Recognition of a DUF6968 family protein by a nanobody

The target was a DUF6968 family protein from Steroidobacteraceae, or possibly one domain of it.

Target sequence: MLNRTFSYIDMNNDCHNVVAIIDAPKKLELPLNAPPGQPGAYACDFRVNGADLDIKGSAFGVDEFHAVLGAFRDLRLQLDALGDRIKFLDIAGWTGIPRMVTLGDSIEVQRRIEAVLDNEHKKRQDELTARRLAAESKEKR

The site spanned strands bearing Asp45 and Phe60, a helix bearing His66, Arg73 and Asp74, a proline-rich loop from Leu28 to Ala41, and a loop around Gly104. The binder was a 115-residue nanobody, numbered sequentially along its chain.

Starting design: QVQLVESGGALVQPGGSLRLSCAASGFTSSSYLMRWYRQAPGKEREWVAGMESDGSYISYEDSVKGRFTISRDDARNTVYLQMNSLKPEDTAVYYCNVILYEYYWGQGTQVTVSS

Backbone model:
């Protein structure tokens, strides 16, 4: 069982602590006549406890990883609906749960999207390096 | 309530093609498993093909690989089974299955491959 505490500001501007929980994945029983080699079925539940939030669900996958990743994906989507009223580490609107790039249509599509992300990360690193070099140049003067 | 409605079963000659549809409704989860099963007379129900609700994790039983294709229509919450190069051994009632916490089944659609 995994958990994370968020700050939440309700519509009356009252602050709450709320706890998101992802349960351990569990294997579902296959039908009695299941042929050999078919993929399994797994479930992973999640919920948020606290305030009057109605955030909960279940994700299903062919293995434990698939089910757990689905639970994170669906939890993130429901938390995103709260906008800036949800906080993690005192940052409004940030959940600390990354968006996932999944297989989609093909491995080539997934790789193409990931390359775009890599490019943006490189741009940010280049900007940080330039700021550091500029600051170091000022200090030598 | 979960409802699954299969359609598209018919009588077809060997070597022919059919497209089965499964319309799903009555649940709100964005993540679930979809599968096709079939049951021939006097035999146990067997798995044919499966996929996750977003179109990923596609898999097939060995005897239908290369002949059958599972797909979905996101806009209609409908899963398809395209069946090509049909053989008399493919004769069965075909069932759609959705896996949430329970296994939900449609009523089935009859496929008959016969000359």
């Amino acid at each position: 069982m995994l958990n994370r505490t968020f700050s939440y500001i309700d519509m009356n501007n009252d602050c709450h602590n709320v706890v998101a929980i992802i349960d351990a994945p569990k294997k579902l029983e296959l039908p009695l006549n299941a042929p050999p080699g078919q993929p399994g079925a797994y479930a992973c539940d999640f919920r948020v406890n606290g305030a009057d939030l109605d955030i909960k669900g279940s994700a299903f996958g062919v293995d434990e990883f698939h089910a757990v990743l689905g639970a994170f994906r669906d939890l993130r989507l429901q938390l995103d609906a709260l906008g800036d009223r949800i906080k993690f580490l005192d940052i409004a609107g940030w959940t600390g749960i990354p968006r996932m790039v999944t297989l989609g249509d093909s491995i080539e599509v997934q790789r193409r999207i990931e390359a775009v992300l890599d490019n943006e990360h490189k741009k940010r690193q280049d900007e940080l390096t330039a700021r550091r070099l500029a600051a170091e140049s000022k200090e030598k003067r | 309530q979960v409802q699954l409605v299969e359609s598209g079963g018919a009588l077809v000659q060997p070597g022919g093609s059919l497209r089965l549809s499964c319309a799903a409704s009555g649940f709100t989860s964005s993540s679930y498993l979809m599968r096709w099963y079939r049951q021939a007379p006097g035999k146990e129900r067997e798995w044919v093909a499966g996929m996750e609700s977003d179109g990923s994790y596609i898999s097939y039983e060995d005897s239908v690989k290369g002949r059958f294709t599972i797909s979905r229509d996101d806009a209609r919450n409908t899963v398809y089974l395209q069946m090509n190069s049909l053989k008399p051994e493919d004769t069965a009632v075909y069932y759609c299955n959705v896996i949430l916490y329970e296994y939900y089944w449609g009523q089935g659609t009859q496929v008959t491959v016969s000359s």

All structures and binding effects described here were computed, not measured. Each design was compared with the parent, the best design up to that point, and substitutions always refer to the nanobody.

1. Tyr57 to Leu, in CDR2, was predicted to bind worse. The tyrosine had rested against the target's Val62 and His66, whereas the leucine design could not be placed reliably. The starting design remained the parent.

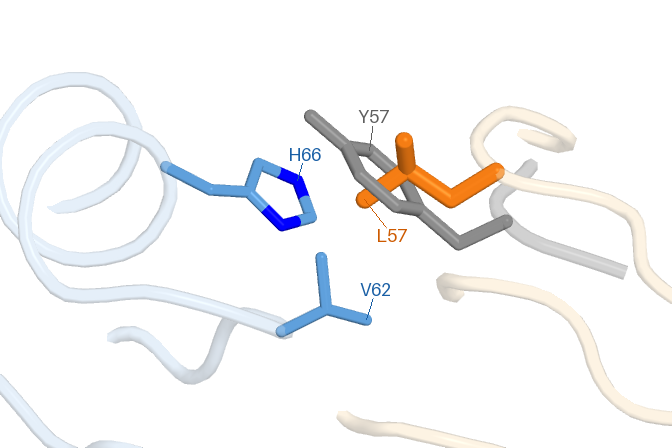
Tyr57 to Leu beside Val62 and His66, with the old side chain gray, the new one orange and target residues blue. In every panel, a dashed line is a polar contact in that particular model; the text counts only contacts that most of the models share.

2. Tyr57 to Val left predicted binding about the same, although its pose was also uncertain. Both valine and leucine removed the ring that met the target's Val62 and His66, so that loss did not explain their different outcomes. Tyrosine was retained.

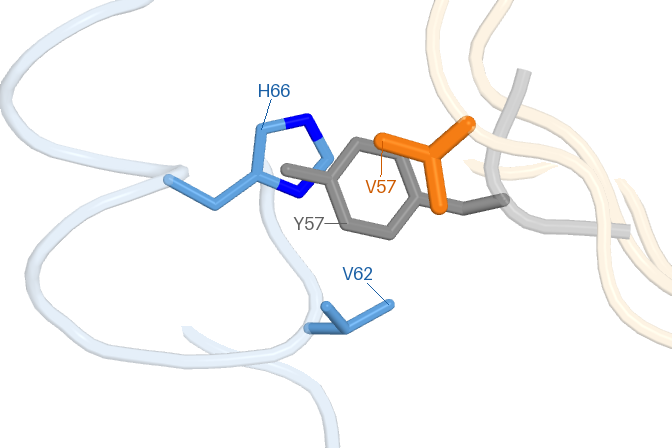
Tyr57 to Val near the target's Val62 and His66.

3. Leu33 to Arg, in CDR1, was predicted to be harmful, and no dependable pose emerged. Leucine had lain against the target's Ala41, Phe60 and Gly61. A long, charged side chain probably suited this compact, nonpolar patch poorly.

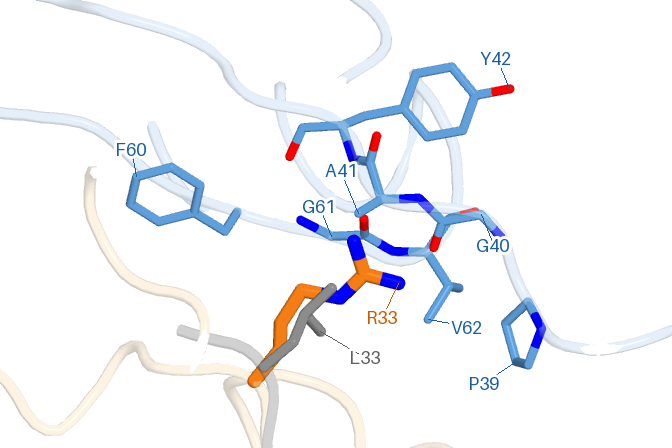
Leu33 to Arg, laid onto the earlier design's pose, near the target's Ala41, Phe60 and Gly61.

4. With Arg35 to Val, also in CDR1, the nanobody was predicted to bind more weakly. Arginine had hydrogen-bonded to the backbone of the target's Pro39 and Gly40, which a valine side chain cannot do. The new arrangement was unresolved.

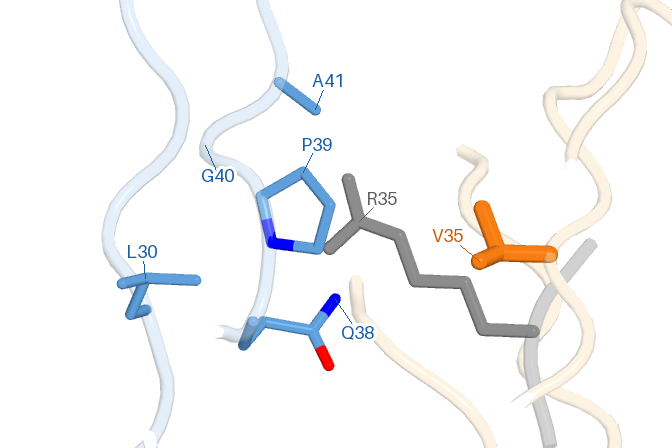
Arg35 to Val beside the target's Gln38, Pro39 and Gly40.

5. Arg35 to Thr was predicted to bind worse, again without a trustworthy pose. Threonine can donate a hydrogen bond but is as short as valine. Reaching the target's loop backbone therefore seemed to call for arginine's length, and perhaps its charge. Arg35 stayed.

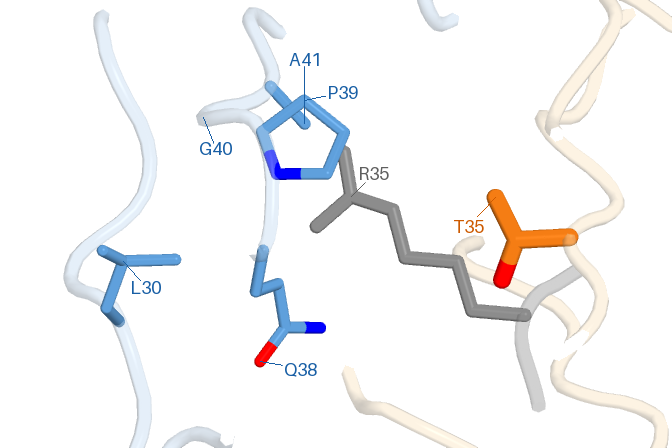
Arg35 to Thr beside the target's Gln38, Pro39 and Gly40.

6. Tyr101 to Arg, in CDR3, was predicted to bind more tightly. Tyrosine had touched the target's Lys26, Leu28, Ala43, Ser58 and Phe60 and hydrogen-bonded to Asp45. Arginine kept the Phe60 contact, formed a salt bridge with Asp45 and hydrogen-bonded to Ser58. These polar interactions apparently outweighed the reduced packing and the nearby positive charge of Lys26. Framework residues Glu44 and Arg45 also gained contacts with the target's Pro36 and Pro35, respectively. This design became the parent.

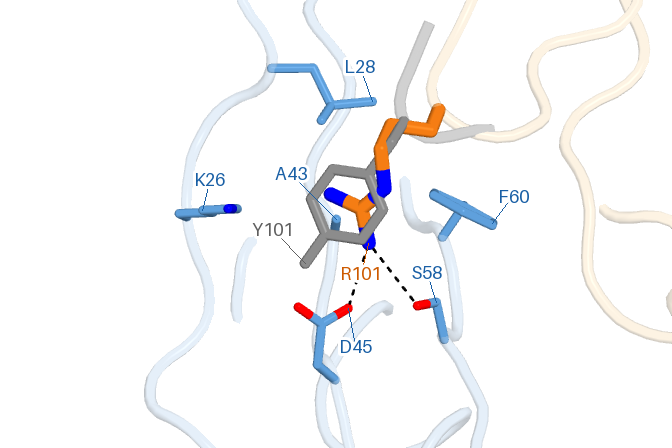
Tyr101 to Arg among the target's Lys26, Asp45, Ser58 and Phe60.

7. Arg101 to Gln was predicted to be harmful, and its placement was doubtful. Neutral glutamine would avoid repulsion from the target's Lys26 but could not form the salt bridge with Asp45, which was presumably worth more.

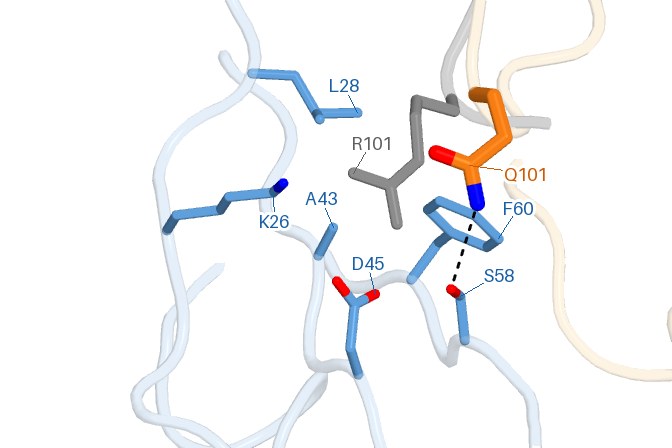
Arg101 to Gln among the target's Lys26, Asp45, Ser58 and Phe60.

8. Tyr32 to Phe in CDR1 and Tyr103 to Asn in CDR3 were together predicted to weaken binding, with no reliable pose. Tyr32 had only grazed the target's Phe60, while Tyr103 had lain against Pro31. Aromatic rings pair well with proline, so losing that ring was a plausible cost, but neither substitution was tested alone. Both tyrosines stayed.

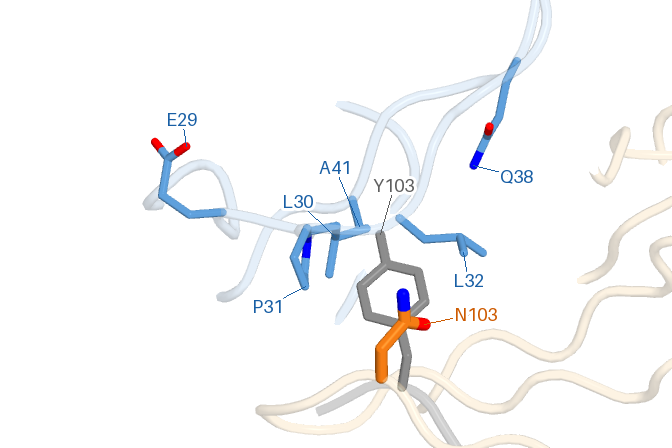
Tyr103 to Asn near the target's Glu29, Leu30 and Pro31.

9. Ser30 to Pro, in CDR1, was predicted to be helpful. Proline, like the parent's serine, made only marginal contact with the target's Asp74, and the nanobody's Glu44 lost its contact with Pro36. The contacts did not explain the gain, though proline may have stiffened the loop in a suitable shape. Pro30 was carried forward.

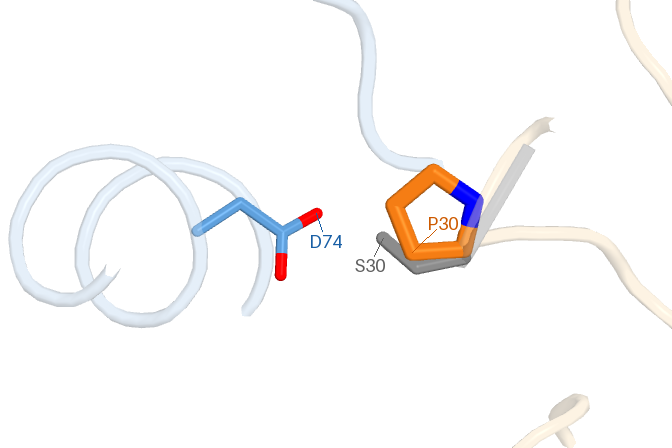
Ser30 to Pro next to the target's Asp74.

10. The design with Ser56 to His, in CDR2, was predicted to bind worse. Serine had merely brushed the target's Thr102, Leu103 and Gly104. Histidine pressed against Leu103 and Gly104 and hydrogen-bonded to the Gly104 backbone, but the nanobody's Glu52 lost its hydrogen bond to the target's His66. The added bulk may have disturbed CDR2 at a cost greater than the local gain.

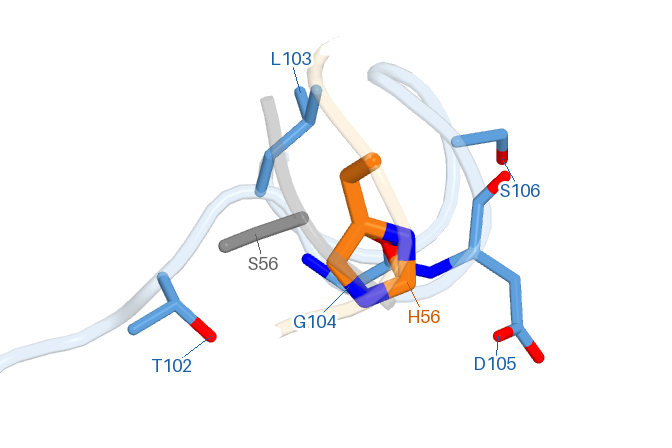
Ser56 to His beside the target's Thr102, Leu103 and Gly104.

11. Glu52 to Asp, in CDR2, was predicted to bind better. The shorter acid preserved both the packing and the hydrogen bond with the target's His66, but gave up the salt bridge to Arg73. No new contact accounted for the improvement; aspartate might have engaged His66 with less loss of flexibility. The parent now carried Asp52.

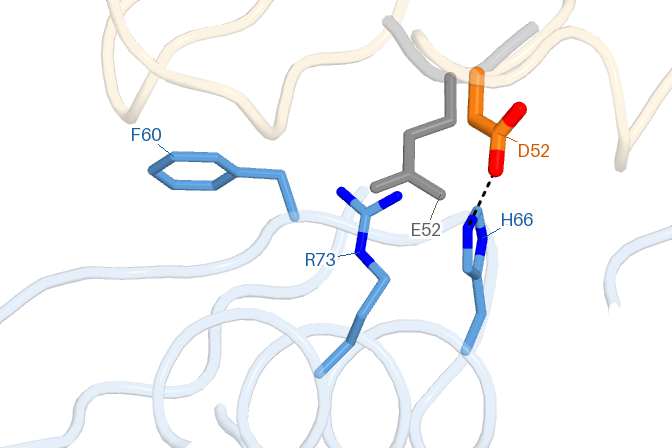
Glu52 to Asp near the target's Phe60, His66 and Arg73.

12. Ser56 to Gly was predicted to be harmless, but no improvement. Glycine still skimmed the target's Leu103 and Gly104, while the nanobody's Asp54 gained a contact with Thr102. The serine side chain appeared dispensable, though the parent was unchanged.

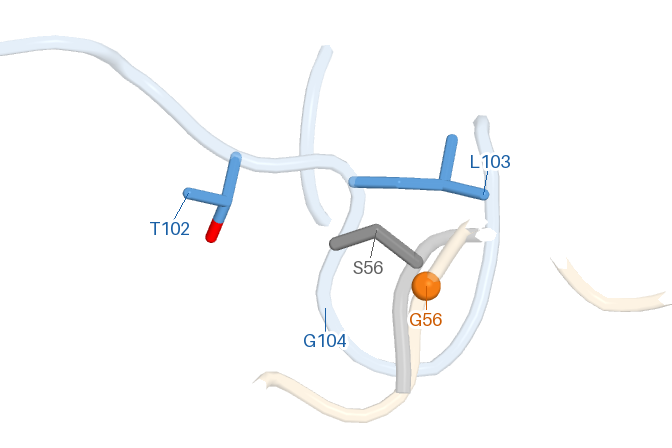
Ser56 to Gly beside the target's Thr102, Leu103 and Gly104.

13. For Leu33 to Phe, the prediction was much weaker binding, and the complex could not be modelled with confidence. Phenylalanine is hydrophobic like leucine, but larger and more rigid. Together with the arginine result, this suggested limited room against the target's Ala41, Phe60 and Gly61.

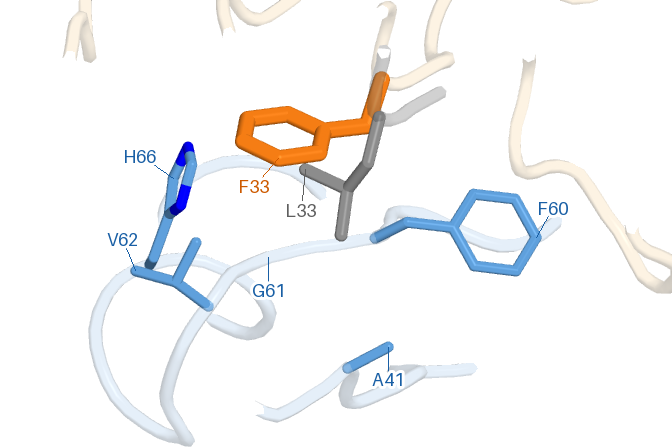
Leu33 to Phe among the target's Ala41, Phe60, Gly61 and Val62.

14. Arg101 to Gln, now on the parent carrying Pro30 and Asp52, was predicted to bind far worse. Glutamine kept the contact with the target's Phe60 but lost the Asp45 salt bridge and the Ser58 hydrogen bond. A new contact between the nanobody's Ser56 and the target's Thr102 evidently did not compensate, supporting the importance of arginine's charge and reach.

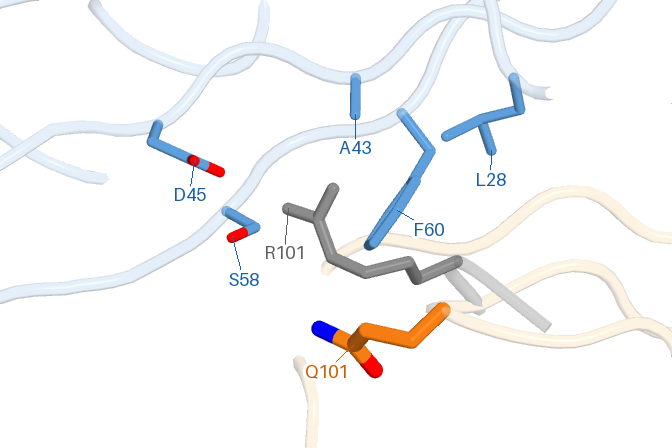
Arg101 to Gln near the target's Asp45, Ser58 and Phe60.

15. Ser56 to Gly combined with Ile99 to Val, in CDR3, was predicted to bind more tightly. Gly56 again lay at the fringe of the interface. Ile99 had contacted the target's Ala41, whereas valine only lightly touched Leu28, Ala41 and Phe60. In CDR1, Leu33 lost contact with Ala41, Ser29 gained a hydrogen bond to the target's Ser58 backbone, and Ser31 gained one to Arg73. Ser31 also now bonded to the Phe60 backbone through its own backbone instead of its side chain. Because Gly56 alone had been neutral, the smaller valine may have let CDR1 settle differently, either by itself or in concert with glycine. Both substitutions were kept.

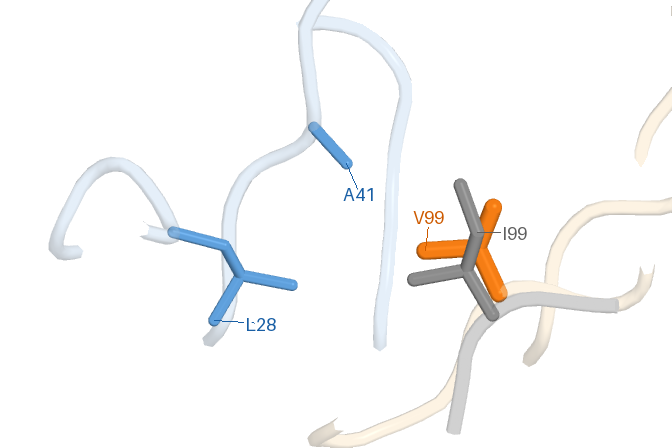
Ile99 to Val near the target's Leu28 and Ala41.

That design was the best overall, carrying Pro30, Asp52, Gly56, Val99 and Arg101. It was predicted to bind far better than the starting nanobody, and its modelled interface was moderately confident.

Final design: QVQLVESGGALVQPGGSLRLSCAASGFTSPSYLMRWYRQAPGKEREWVAGMDSDGGYISYEDSVKGRFTISRDDARNTVYLQMNSLKPEDTAVYYCNVVLREYYWGQGTQVTVSS

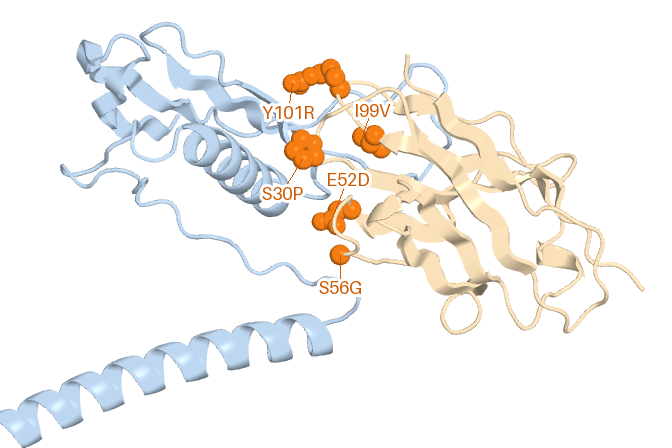
The final complex, with the target pale blue, the nanobody pale orange and side chains that differ from the start as orange spheres.

For this target, the predictions favored long, positive side chains at two nanobody positions: Arg101 to reach the target's Asp45 and Ser58, and Arg35 to reach the backbone of Pro39 and Gly40. They favored a medium-sized aliphatic residue, Leu33, against Phe60 and Gly61, a short acid at position 52 facing His66, and proline at position 30. A small residue suited position 56, with glycine doing best alongside Val99. In the final model, the nanobody's Ser29 and Ser31 bonded to the target's strand backbone, Asp54 paired with Arg73, Tyr57 covered Val62 and His66, and Tyr37, Trp47 and Tyr103 met the proline-rich loop. The predictions argued against larger residues at 33 or 56, short ones at 35, glutamine at 101, leucine at 57, and replacing Tyr32 and Tyr103 together with phenylalanine and asparagine.